The target was the alkaline-shock protein from Bacillota.

Target sequence: MESEKNFVYTVSEKALSNIASTAALGTSGIAGKKGRGIAVRNLDGVMTAEVHVQAYYGADLRMLALTVQKNVAQAIRIMAEPERLEVHVTIEDLVIKSDGHDKTGGQCEQA

Starting minibinder sequence: SYERKVKNLLESVKGFPEEEYLKAKKKIEEAVKKGKRAIVRFKNKQKDDGDEVELSFEFILTNPKEKEEENS

All structures and outcomes here were computed by a predictive model, not measured in an assay.

The first candidate carried I60Q. Binder I60, on the second strand, lay against target T90 and E92 and made backbone hydrogen bonds with I91 and D93. Predicted affinity decreased, so the start remained the running best. The variant could not be placed reliably, but glutamine may support a strand less well than β-branched isoleucine.

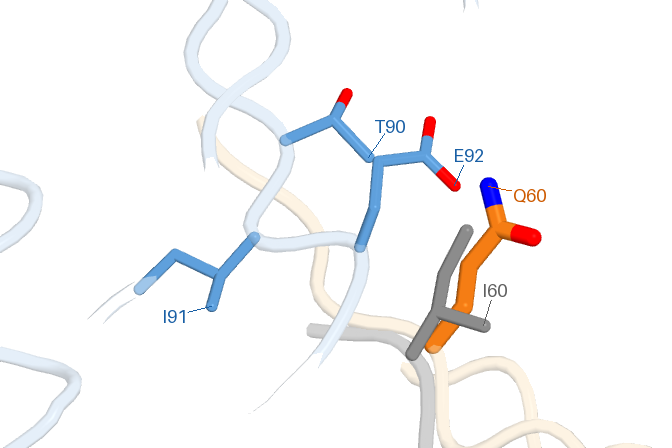
I60Q beside target T90, I91 and E92, with the old side chain gray, the new one orange and target residues blue. These views use one predicted model apiece and draw its polar contacts as dashes; a bond that most other predictions lack is treated as absent in the text.

Next came K5L+F16M+I60H. Besides changing I60, it replaced helix residue K5, which touched target L94 and I96, and loop residue F16, which rested on target R62. The combination was expected to hurt. Its modelled arrangement was uncertain, and no single edit could be blamed.

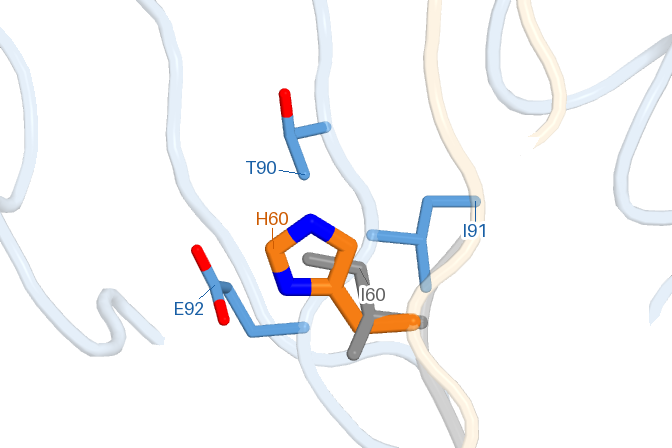
I60H beside target T90, I91 and E92.

F59D replaced a second-strand ring nestled among target L61, A65 and I91. It was predicted to be harmful. No trustworthy pose emerged, though burying a charge among these nonpolar residues would probably be costly.

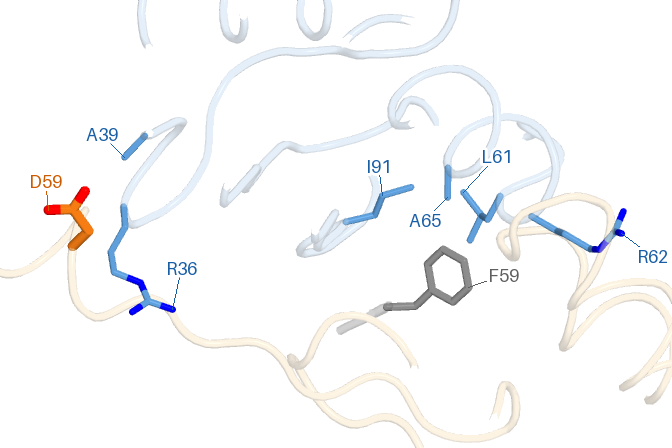
F59D laid onto the earlier design's pose, near target L61, A65 and I91.

S56E changed a strand serine that hydrogen-bonded to target H88 and paired with the backbone of V87 and V89. Predicted affinity fell. The new contacts were unclear, but glutamate may have been too long for this site.

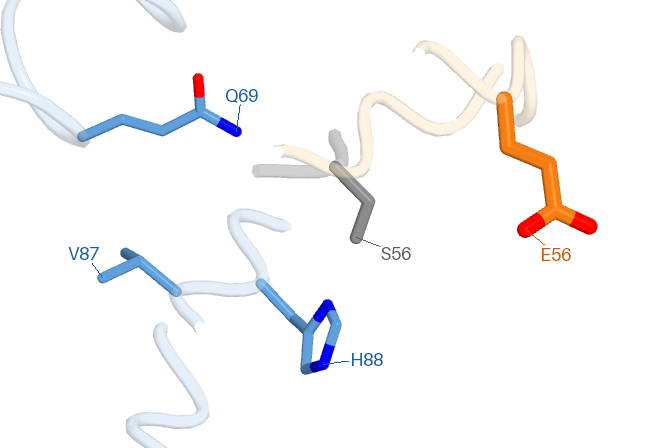
S56E laid onto the earlier design's pose, near target Q69, V87 and H88.

L55G removed the neighboring side chain, which leaned on Q69 in a target helix. Predicted affinity increased greatly, and this candidate became the running best. Glycine only grazed the target, but new hydrogen bonds joined binder N44 to target Q69, the binder's E52 backbone to target R77, and its S56 backbone to target H88. Although a few packing contacts were lost, removing leucine's bulk probably let the binder's sheet settle more comfortably against the target.

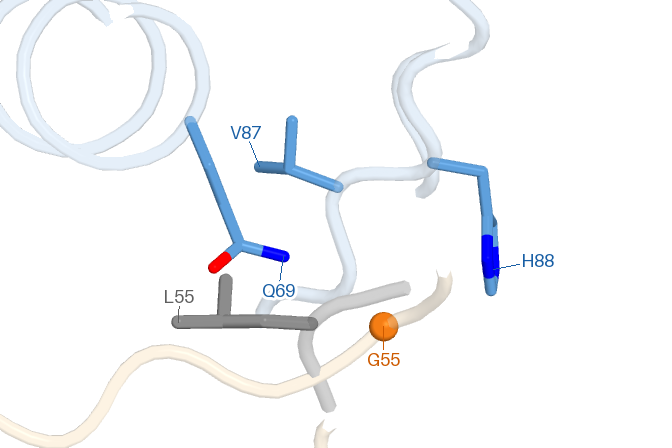
L55G beside target Q69, V87 and H88.

E54K reversed the charge of a strand residue that sat near target E86 and paired with the backbone of V87. Predicted affinity hardly moved, and the edit was not kept. Lysine preserved the pairing and removed the like-charge encounter, which suggested that any repulsion mattered little.

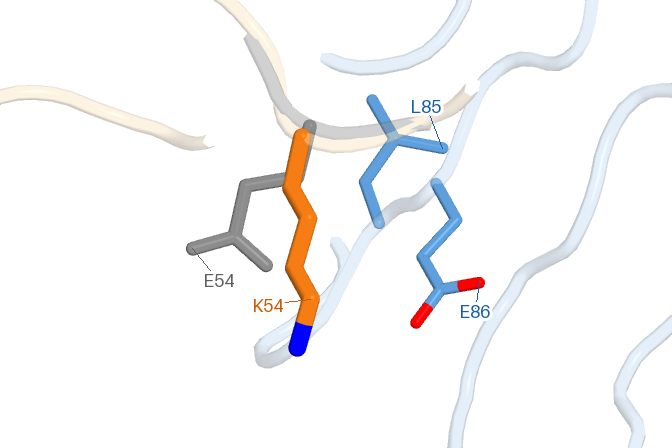
E54K beside target L85 and E86.

N44T+D51K+E54I altered that position again, along with binder N44, which bonded to target Q69 from the first strand, and binder D51, which brushed target R77. The set was expected to help, and all three edits entered the running best. The new residues made much the same contacts as the old, while binder L9 lost touch with target L61. These contacts did not explain the gain.

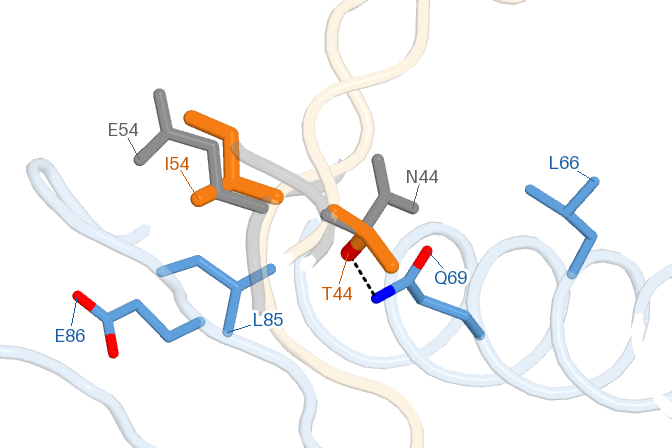
E54I and N44T with target L66, Q69, L85 and E86.

V53I enlarged a second-strand residue that rested on target Q69. Predicted affinity increased, and the edit was carried forward. Isoleucine also reached target A73 and V87, and binder D48 gained a hydrogen bond to target Q74. The extra carbon probably filled space between the target's helix and strand.

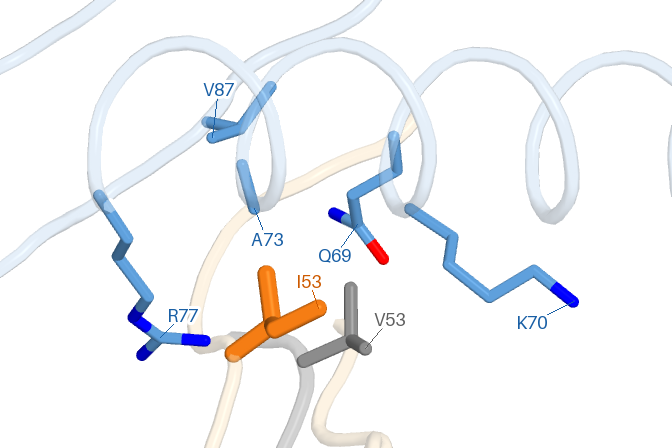
V53I among target Q69, K70, A73, R77 and V87.

E58T+F59I+L61F changed the far end of the same strand. Binder E58 hydrogen-bonded to target T90, binder F59 sat among target L61, A65 and I91, and binder L61 skimmed target D93. Together the edits were predicted to be very harmful. T58 kept its backbone pairing but lost the bond to target T90, I59 and F61 made little contact, and binder R4 and K5 lost contacts too. An underfilled hydrophobic patch was one plausible cause, though no edit was tested alone.

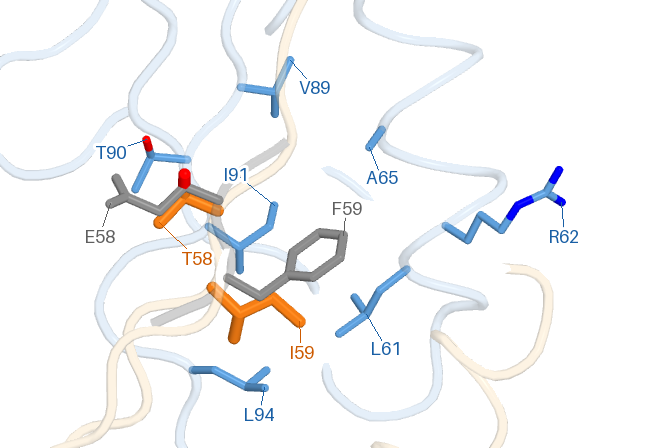
E58T and F59I with target L61, A65, T90 and I91.

F16Q+F57Y+I60K replaced the binder ring on target R62, another against target A65, L66, Q69 and V89, and the isoleucine over target T90 and E92. Predicted affinity dropped sharply. Q16 scarcely reached target R62, which also lost its bond to binder G15. Y57 traded target Q69 for R62, while K60 retained the old contacts. Weaker loop packing or a hydroxyl in nonpolar surroundings may have contributed.

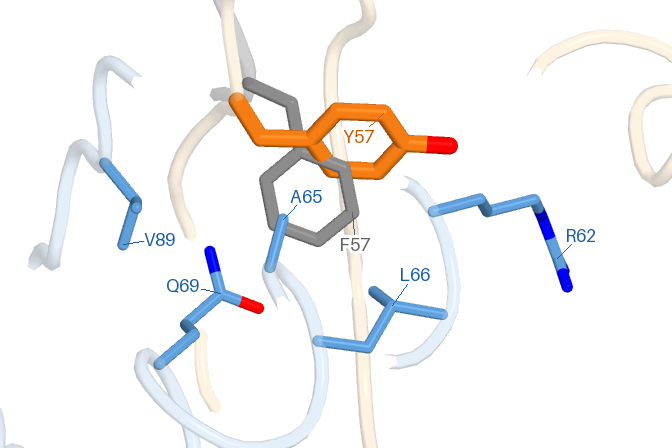
F57Y among target R62, A65, L66, Q69 and V89.

R4E+N8Q+F57I combined another change at F57 with two in the binder's helix. R4 lay on target Y57, while N8 touched target Y57, G58 and L94 and hydrogen-bonded to the backbone of G58 and A59. This candidate was expected to hurt. E4 and Q8 kept those contacts, but I57 reached only target A65, and binder I53 shifted off target Q69 and V87. Lost packing could have mattered, but the edits' effects were entangled.

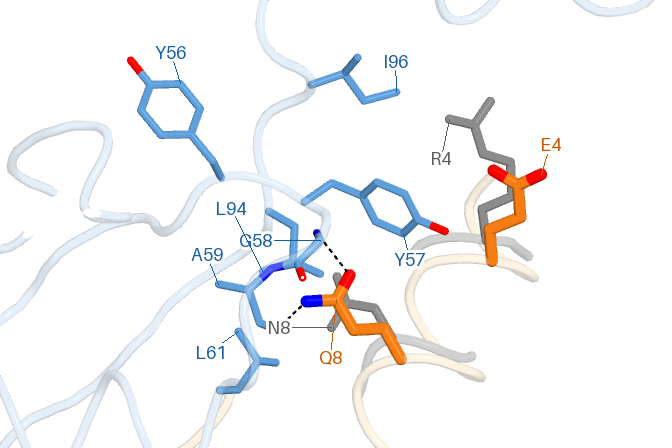
N8Q and R4E near target Y57, G58, A59 and L94.

N8Q was then tried alone, lengthening the amide that bonded to the target's G58 and A59 loop. Predicted affinity decreased. Glutamine kept those bonds but lost contact with target L94, and binder G15 no longer bonded to target R62. The longer side chain seemed to fit the loop less snugly.

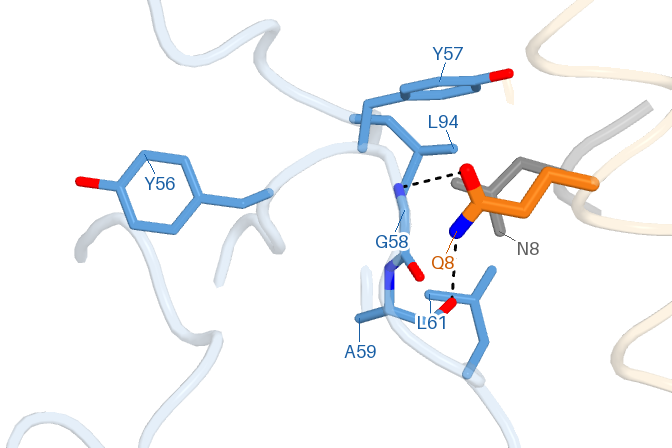
N8Q beside target Y57, G58, A59 and L94.

S12E, one helical turn along, replaced a serine that touched target L61 and hydrogen-bonded to the backbone of A59 and L61. The edit was expected to hurt badly. Glutamate bonded to the backbone of target L61 and R62 but sat close to the acidic D60, and binder N8 lost its hydrogen bonds to the loop. Added bulk and charge repulsion probably disturbed the helix's fit.

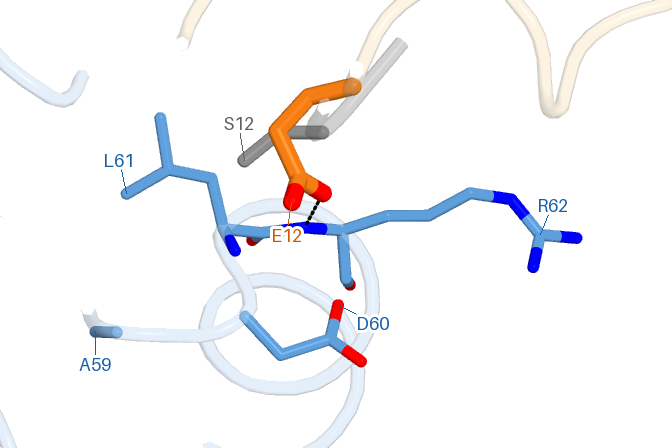
S12E beside target A59, D60, L61 and R62.

N8Y put an aromatic ring in place of the amide holding target G58 and A59. A large decrease in predicted affinity followed. Tyrosine lay along the loop but lost the bond to target A59, and binder S12 lost its bond to target L61. Extra surface contact apparently could not replace well-aligned hydrogen bonds.

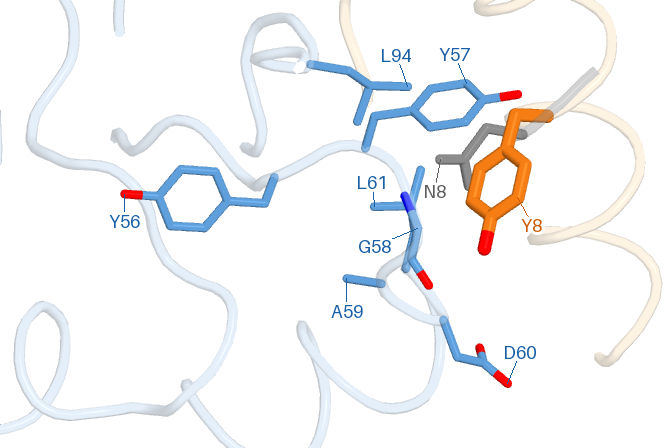
N8Y near target Y57, G58, A59, L61 and L94.

I54E restored the starting residue at a position that paired with target V87 through its backbone. It was predicted to be harmless, and the running best kept isoleucine. The pairing survived despite the renewed like charge near target E86. This suggested that E54I had contributed little to the earlier three-edit gain.

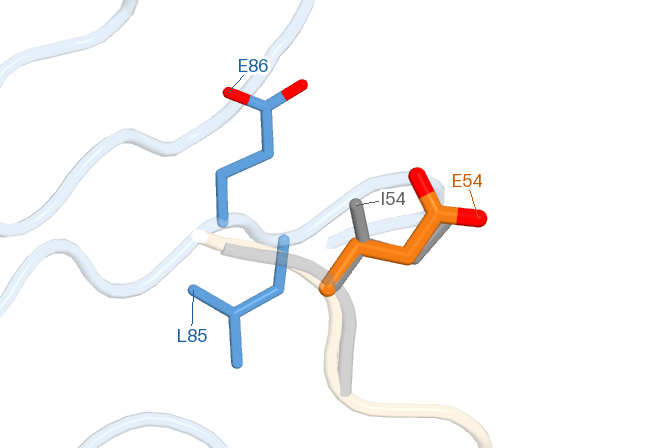
I54E beside target L85 and E86.

I53Y enlarged the side chain that touched target Q69, A73 and V87. Predicted affinity stayed about level, so isoleucine remained. Tyrosine gave up target V87 but reached R77 and L85. Elsewhere, backbone pairing extended to target L85, while binder G15, Q46 and D48 each lost a contact. The gains and losses may have cancelled.

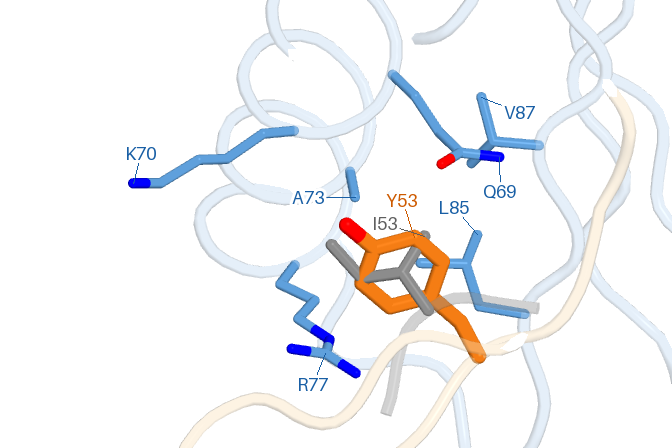
I53Y among target Q69, A73, R77, L85 and V87.

N8G deleted the helix side chain that bonded to target G58 and A59 and touched Y57 and L94. It was predicted to be strongly harmful. Glycine left only a glancing contact with target Y57. Losing the hydrogen bonds was the likely cause, and glycine may also have loosened the helix.

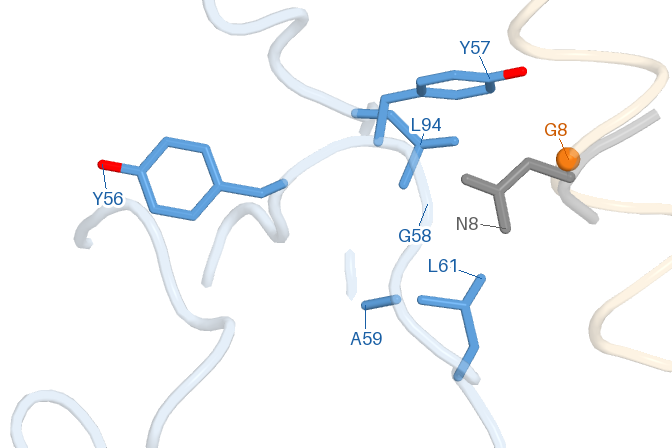
N8G near target Y57, G58, A59 and L94.

The best design overall carried N44T+D51K+V53I+E54I+L55G. It had a confidently modelled interface and far higher predicted affinity than the start.

Final sequence: SYERKVKNLLESVKGFPEEEYLKAKKKIEEAVKKGKRAIVRFKTKQKDDGKEIIGSFEFILTNPKEKEEENS

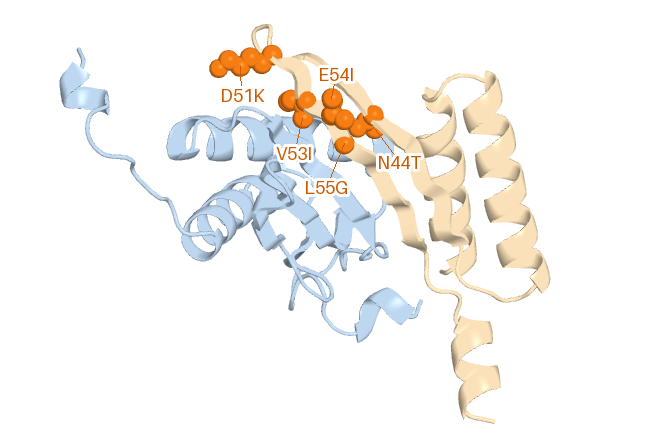
The whole final complex, with the target pale blue, the binder pale orange and side chains that differ from the start as orange spheres.

Against this target, the predictions favored a binder strand whose residues 54, 56, 58 and 60 paired with the target backbone from V87 to D93. On that strand, they preferred glycine to leucine at 55 and a side chain larger than valine at 53, where isoleucine and tyrosine fared alike. Position 54 accepted acidic, basic or nonpolar residues. They favored keeping a small serine at 56, isoleucine at 60, and phenylalanines at 57 and 59 against the nonpolar patch around target A65, although 57 was only ever changed alongside other positions.

On the binder's helix, the predictions favored short hydrogen-bonding side chains, N8 and S12, matched to the target's backbone from G58 to L61. They argued against enlarging or removing the side chain at binder position 8, placing glutamine at 60, or introducing acidic residues at 12, 56 or 59.